# A minibinder for a two-component transcriptional regulator

The target is a two-component transcriptional regulator from Pseudomonadota, possibly just one domain of the full protein. Its site is a mostly helical surface, with adjoining strand and loop residues, where nonpolar side chains lie among many charged ones.

Target sequence: MDTLTLDPSSHRVTVDGEALEMGPTEFRLLHFFMTHPERVYSRSQLLDRVWGRNTYVEERTVDVHILRLRKVLAPSGCDRFVQTVRGAGYRFSLQA

Starting binder, 92 residues: SREARERARLLWVISTMQDTLDTMRRFLSKGVTSPEDWEAFQDLMDIFLDFYRMAKKTAGGYAGKVERQHREAIRLFREGVRQYEEWLRRNQ

Modelled complex:
């Protein structure tokens, strides 16, 4: 079983002790998800929470960063935790 | 069982490929009309191809669907090239 961990103070993400490298936006997105599991967030909610109110950023940008995060997580299989809820947005779930 | 986990993994990869195609479509509907859009659009194709390679290894009975997704990615990418080339001509 893979253990995904994130340390906000050191900006480190590991799976089974092995470091994963990701960009700062992917880190903030993962951090938000891991601190708010099991709830569905719309693209606009994710923009507000992860990019902030300073928002000439288009909602499709959220999709790009979700996909980049999944790509980083895919070798470990942890990409399965980042789930699309069609018509509603995205959810992070360790139960699936 | 190992077979059930492999099938579940394949279905997740296929779902991710579909999400990537949907995102490419959203880019095309708004337009690939800046260098920043173009960079992001190229990244989407690279992401798609990484997952396609994963799916291809274990596709089995899903091979037809996986290849249809691949053909659609190529079609969408060609459309993005066309949009960006038009932008370049107008912004020389």
């Amino acid at each position: 079983m893979d253990t995904l961990t994130l340390d906000p103070s050191s900006h480190r993400v590991t799976v089974d002790g092995e470091a994963l490298e990701m960009g700062p936006t992917e880190f903030r997105l993962l951090h938000f998800f891991m601190t708010h599991p099991e709830r569905v967030y719309s693209r606009s909610q994710l923009l507000d929470r992860v990019w902030g109110r300073n928002t000439y950023v288009e909602e499709r940008t959220v999709d790009v960063h979700i996909l980049r995060l999944r790509k980083v997580l895919a070798p470990s299989g942890c990409d399965r935790f980042v789930q699309t809820v069609r018509g509603a947005g995205y959810r992070f779930s360790l139960q699936a | 069982s190992r077979e059930a986990r492999e099938r579940a993994r394949l279905l997740w990869v296929i779902s991710t490929m579909q999400d990537t195609l949907d995102t490419m479509r959203r880019f095309l509907s708004k337009g690939v009309t800046s260098p920043e859009d173009w960079e992001a659009f190229q990244d989407l194709m690279d992401i798609f191809l990484d997952f396609y390679r994963m799916a291809k290894k274990t596709a089995g009975g899903y091979a037809g669907k996986v290849e249809r997704q691949h053909r659609e990615a190529i079609r969408l990418f060609r459309e993005g090239v066309r949009q960006y080339e038009e932008w370049l001509r107008r912004n020389q």

All structures and outcomes here are computed by a model, and none is measured. Each step mutates the running best and is compared with it. Residues belong to the binder unless identified as the target's.

## Along the binder's helices

Problem 1. What happens when R9S and F27D are made together in helix 1?

Solution. Predicted binding is greatly reduced. R9 originally forms a salt bridge with target D79 and a hydrogen bond to the backbone of target A74. F27 lies against target R60 and V64, with a backbone hydrogen bond to the former. The variant cannot be placed reliably on the target. Losing either the charge or the aromatic ring could be responsible.

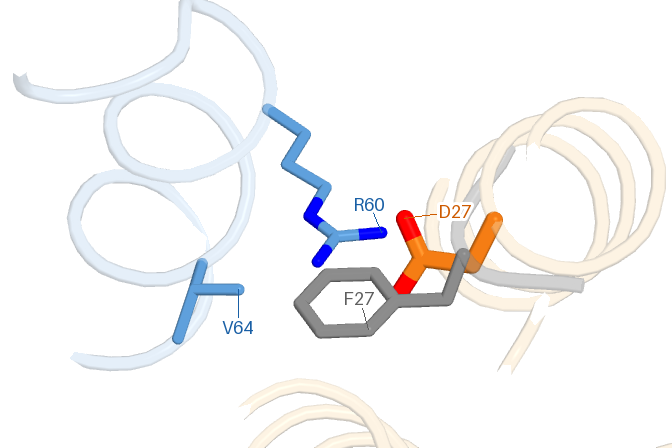
F27D beside target R60 and V64, with the old side chain in gray, the new one in orange and target residues in blue. Each close-up shows one of several predicted models, with close polar atoms joined by dashes; the text counts only contacts that most of the models share.

Problem 2. How does the longer side chain of V13M fare in helix 1?

Solution. The variant is predicted to bind far more weakly. V13 has no consistent target contact, while M13 meets target E58 in a different binding orientation. The longer side chain may not fit the original arrangement.

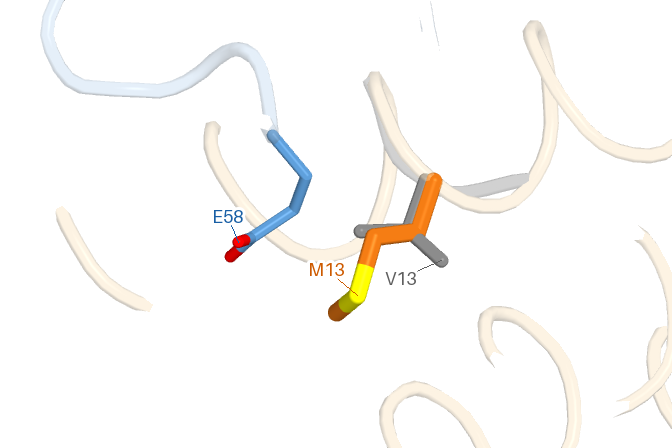
V13M near target E58, with the earlier binder superposed on the new pose.

Problem 3. D43E keeps the charge and adds a methylene group in helix 2. What follows?

Solution. Predicted binding is weaker. D43 pairs with target R68. In the repositioned variant, E43 pairs with target R60 and touches target L67, but also approaches the negative target D63. Side-chain length appears to matter alongside charge.

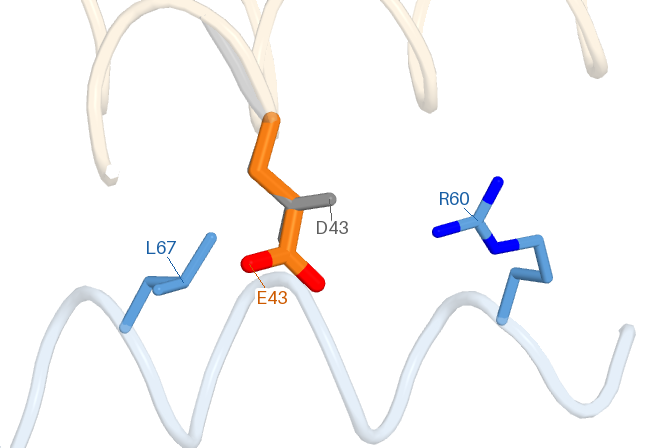
D43E with target R60 and L67, overlaid in the new pose.

Problem 4. What does R26W, an aromatic replacement in helix 1, do?

Solution. It is expected to reduce affinity. R26 forms a salt bridge with target D63, although it sits near the positive target R43. W26 instead rests against target K71 and V72 in another pose, suggesting that the salt bridge helps position the helix.

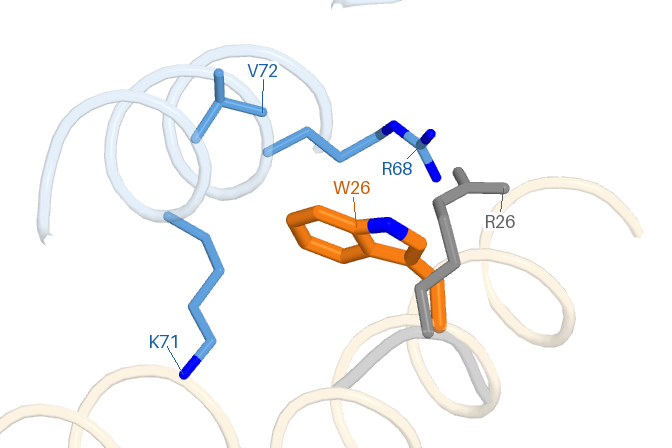
R26W with target R68, K71 and V72, overlaid in the new pose.

Problem 5. S15E and R26D put two acids on helix 1. How does the design respond?

Solution. Predicted binding falls sharply. The pose changes, the bridge to target D63 disappears, and neither acid finds a lasting partner. S15 has none to begin with. Repulsion between D26 and target D63 is plausible, but this step cannot separate the two mutations.

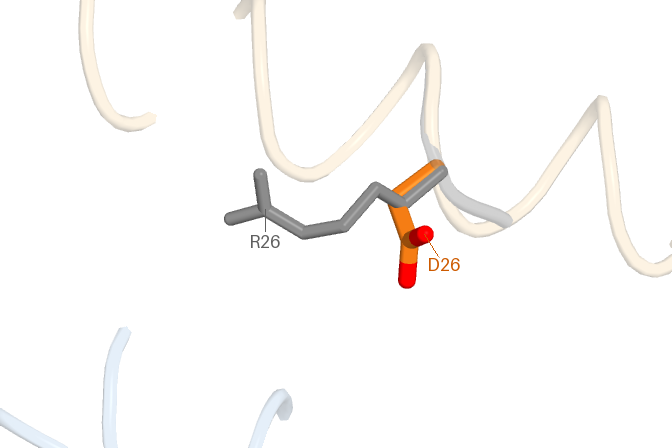
R26D overlaid in the new pose, with no target residue near enough to draw.

Problem 6. What is the effect of G31Q, in the loop after helix 1?

Solution. Predicted binding is reduced. Both residues only graze target R60, so the contacts do not explain the loss. Glycine may allow a backbone turn that glutamine adopts less easily.

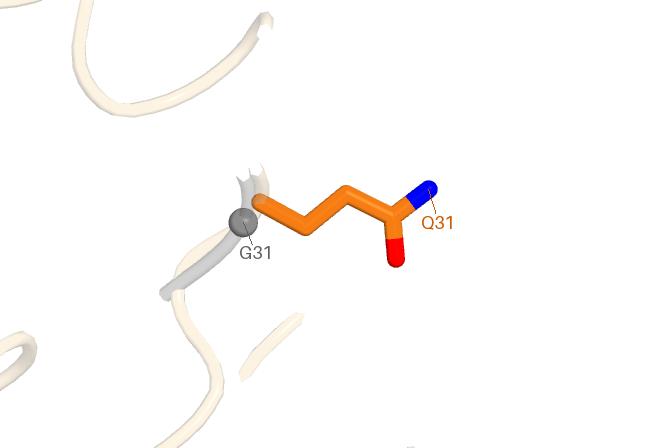
G31Q, with no target residue near enough to draw.

Problem 7. How do D22E in helix 1 and K65E in helix 3 fare together?

Solution. Predicted binding is much weaker, and no reliable pose emerges. D22 originally pairs with target R86, while K65 has no regular partner on the target. The longer acid may spoil that pairing, or the charge reversal may act indirectly.

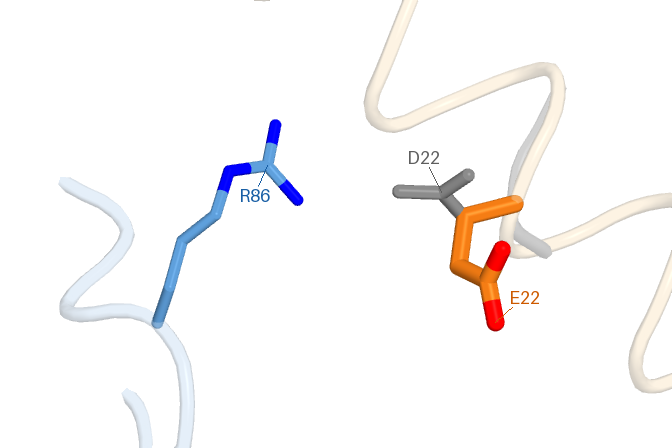
D22E beside target R86, with the variant placed on the earlier pose.

Problem 8. What happens when R26E alone reverses a charge on helix 1?

Solution. The design is predicted to bind more weakly. The bridge from R26 to target D63 gives way to one from E26 to target R68 as the binder moves. As in steps 4 and 5, the original placement seems to depend on arginine here.

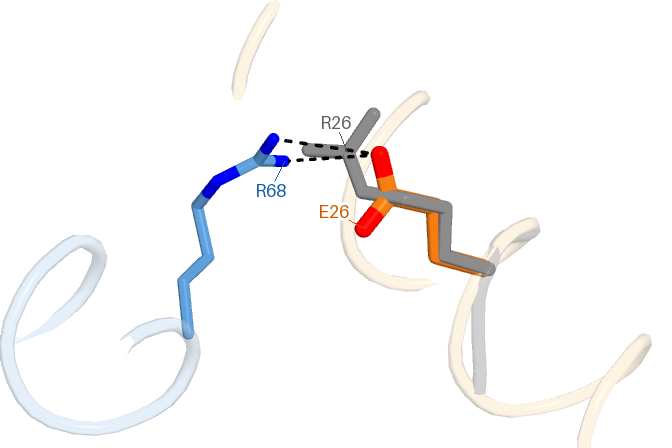
R26E with target R68, overlaid in the new pose.

Problem 9. W12F exchanges one aromatic side chain for another in helix 1. What results?

Solution. A large loss of affinity is expected. W12 lies against target R80 and Q83, whereas F12 meets target Y56 and V57 in a different orientation. The smaller ring probably covers the original patch less well.

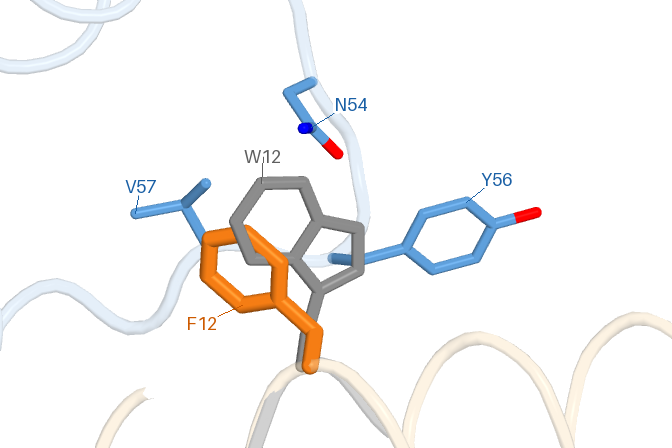
W12F with target N54, Y56 and V57, overlaid in the new pose.

Problem 10. How does T20L, a larger and less polar residue in helix 1, perform?

Solution. Predicted binding drops steeply. T20 sits against target L67, and the leucine variant has no dependable placement. Although the neighbor is hydrophobic, there may be too little room for leucine. The starting design remains the running best.

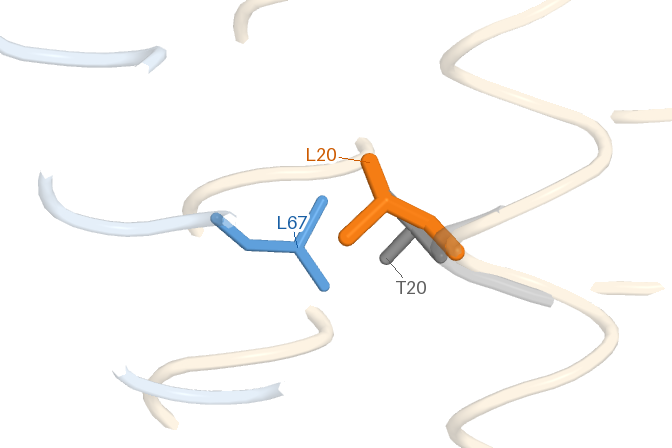
T20L beside target L67, with the variant placed on the earlier pose.

## The middle of helix 2

Problem 11. What does lengthening an acid through D46E do in helix 2?

Solution. Predicted binding is greatly improved, and D46E joins the running best. D46 makes no consistent contact, while E46 just reaches target K71, against which the neighboring I47 now also rests. The extra reach may bring negative charge nearer the lysine, though these modest contacts do not fully explain so large a gain.

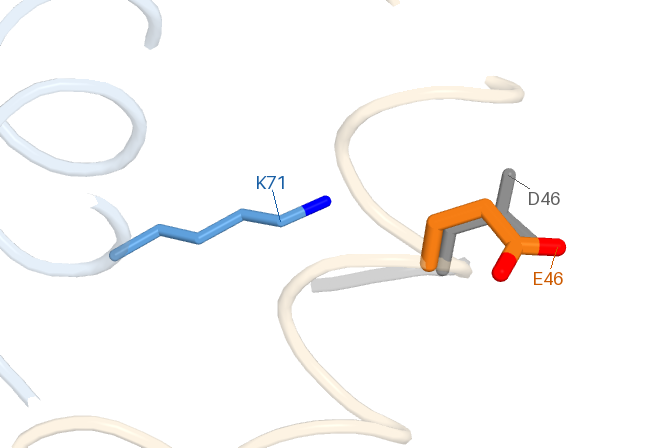
D46E beside target K71.

## The contact face of helix 1

Problem 12. With E46 in place, how does W12H fare?

Solution. Predicted binding is far weaker. In the running best, W12 touches target R70, D79, R80, V82 and Q83 and hydrogen-bonds to target D79. H12 instead meets target Y56, V57 and E58 in another pose, bonding to the backbone of the last. Histidine can donate a hydrogen bond but probably lacks the breadth for the original patch.

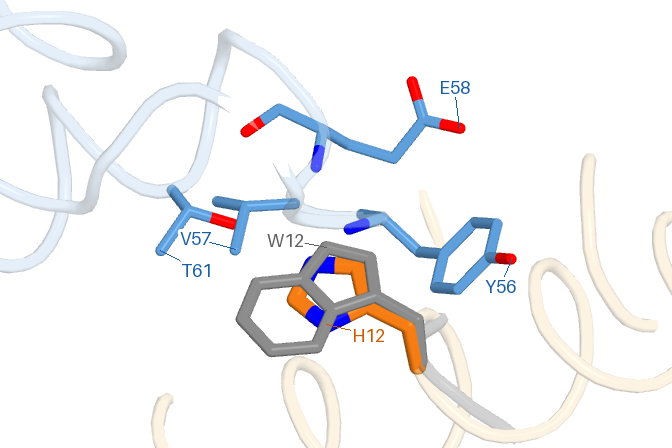
W12H with target Y56, V57, E58 and T61, overlaid in the new pose.

Problem 13. What comes of the adjacent mutations R26Q and F27Y?

Solution. The pair is expected to reduce affinity greatly. R26 loses its bridge to target D63, and position 27 leaves target R60 and V64. Both new residues touch target K71 in a changed pose, with Y27 hydrogen-bonding to the backbone of target L67. The lost charge, the added hydroxyl or both could drive the move.

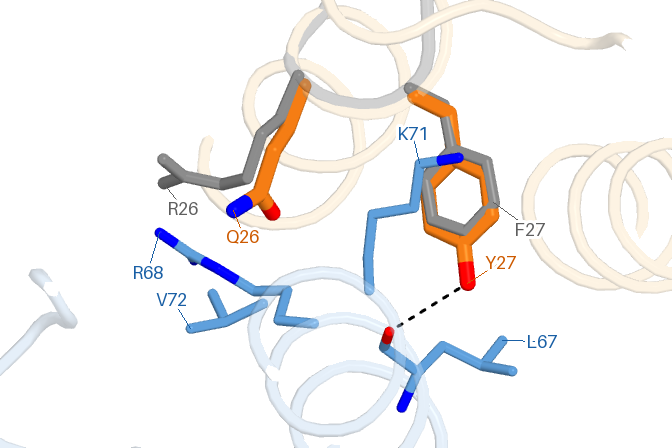
R26Q and F27Y with target L67, R68, K71 and V72, overlaid in the new pose.

## Across helices 1 and 2

Problem 14. How does the design respond to K30R in helix 1 with A40W in helix 2?

Solution. Predicted binding is stronger, and both mutations are carried forward. Like K30, R30 touches target R60, and it adds a salt bridge to target E58 despite the nearby positive charge. A40 only brushes target R68, whereas W40 spreads over target T61, V64, H65 and R68. I47 loses its contact with target K71. The new charge pair and the broader packing may both help, but neither is tested alone.

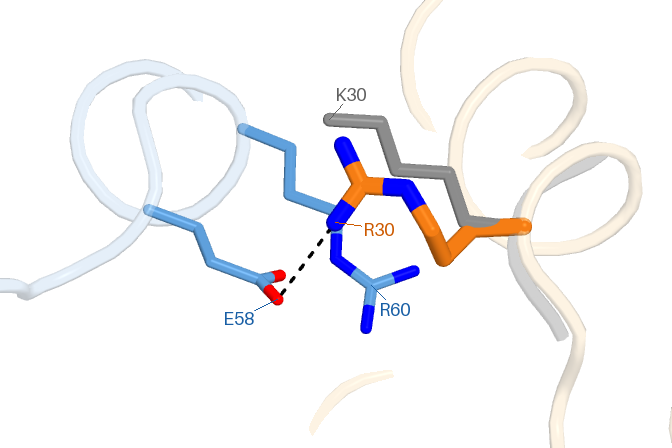
K30R beside target E58 and R60.

Problem 15. What does W12Y, with its ring and hydroxyl, do on this background?

Solution. The variant is predicted to bind much more weakly. The tryptophan's contacts around target D79 and Q83 are lost. In a different pose, Y12 lies on target Y56 and V57 and hydrogen-bonds to target T61. A single ring with a donor apparently cannot reproduce the indole's fit.

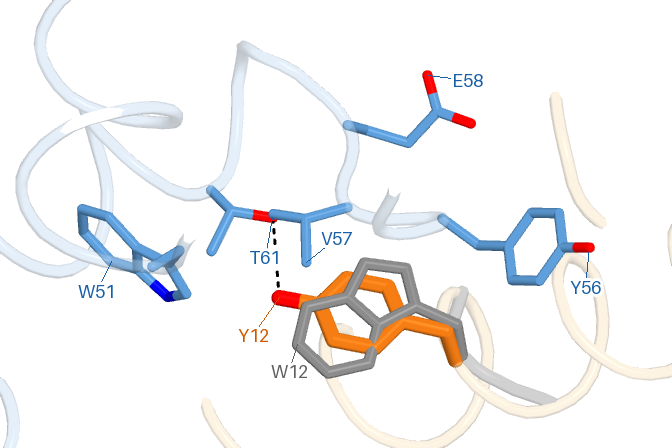
W12Y with target W51, Y56, V57, E58 and T61, overlaid in the new pose.

Problem 16. How do W12Q and R30S, far apart on helix 1, fare together?

Solution. Predicted binding is reduced. The binder shifts, taking position 12 from the patch around target D79 to target Y56 and V57. S30 lacks the bridge to target E58 and only skims target K71. The move resembles those of the other W12 replacements, although R30S may contribute to the loss.

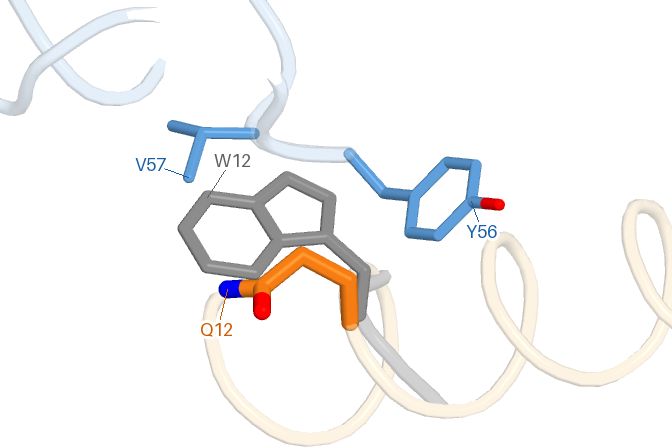
W12Q with target Y56 and V57, overlaid in the new pose.

Problem 17. What follows from D19E with F27V, both in helix 1?

Solution. Expected affinity is much lower. E19 keeps the aspartate's salt bridge to target R70 and hydrogen bond to target T84, and also presses against that threonine. V27 loses the ring's contacts with target R60 and V64. Elsewhere, T23 parts from target D63, D37 from target R60 and L44 from target V64, although R26 gains a backbone hydrogen bond to target R60. This pattern points toward the missing ring, without isolating it.

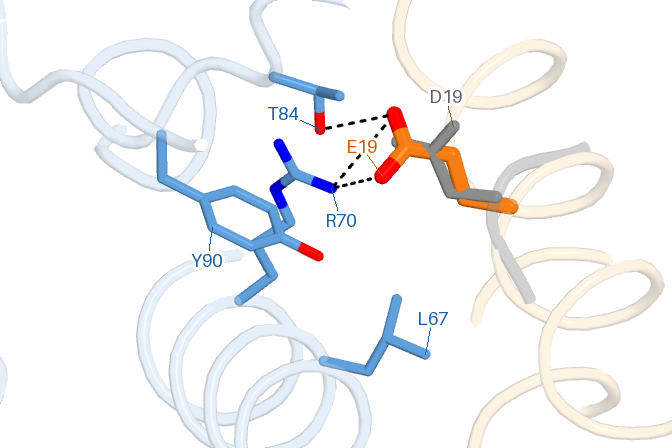
D19E among target L67, R70, T84 and Y90.

Problem 18. D50V replaces an acid with a nonpolar residue in helix 2. What is the result?

Solution. The design is predicted to bind more tightly, and D50V is kept. D50 forms a salt bridge with target K71, while V50 nestles against the same lysine. Valine may suit its hydrocarbon stem, and an exposed salt bridge often contributes little because water competes for both charges.

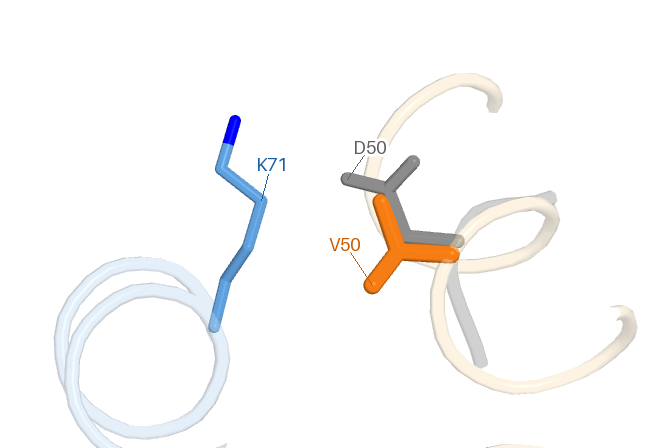
D50V beside target K71.

## The whole interface

The overall best design carries K30R, A40W, D46E and D50V, and its predicted binding is much stronger than that of the start. Its interface is modelled with confidence.

Final sequence: SREARERARLLWVISTMQDTLDTMRRFLSRGVTSPEDWEWFQDLMEIFLVFYRMAKKTAGGYAGKVERQHREAIRLFREGVRQYEEWLRRNQ

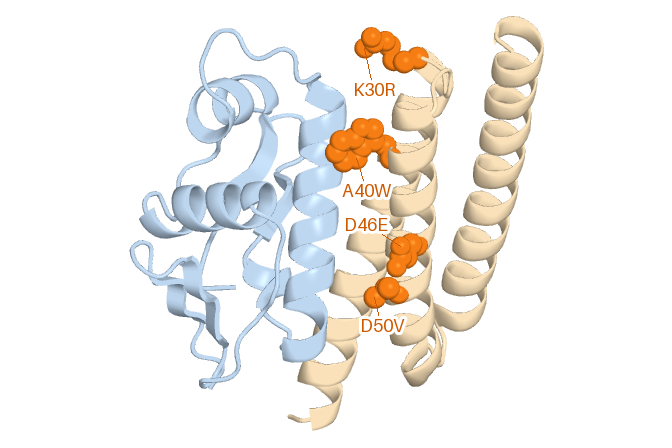
The final complex, with the target in pale blue, the binder in pale orange and side chains that differ from the start as orange spheres.

On helix 1, the predictions favor tryptophan at position 12, covering the patch around target D79 and Q83, and phenylalanine at 27, against target R60 and V64. Between them, the compact T20 and T23 meet target L67. Complementary charges line the helix: R9 with target D79, D19 with target R70 and R86, D22 with target R86, R26 with target D63, and R30 with target E58.

On helix 2, they favor aspartates at 37 and 43 for target R60 and R68, and the longer glutamate at 46. A broad tryptophan at 40 is favored in combination with R30. The nonpolar L44, I47, V50, F51 and M54 cover the target helix from V64 to A74, including K71.

The predictions argue against smaller side chains at 12, bulkier ones at 13 or 20, a longer acid at 43, and replacing R26 or G31. They also disfavor every variant that replaces F27, though each carries a second mutation. Above all, they favor adding contacts within the existing pose, since every variant that moves the binder is predicted to bind more weakly, whatever new contacts it makes.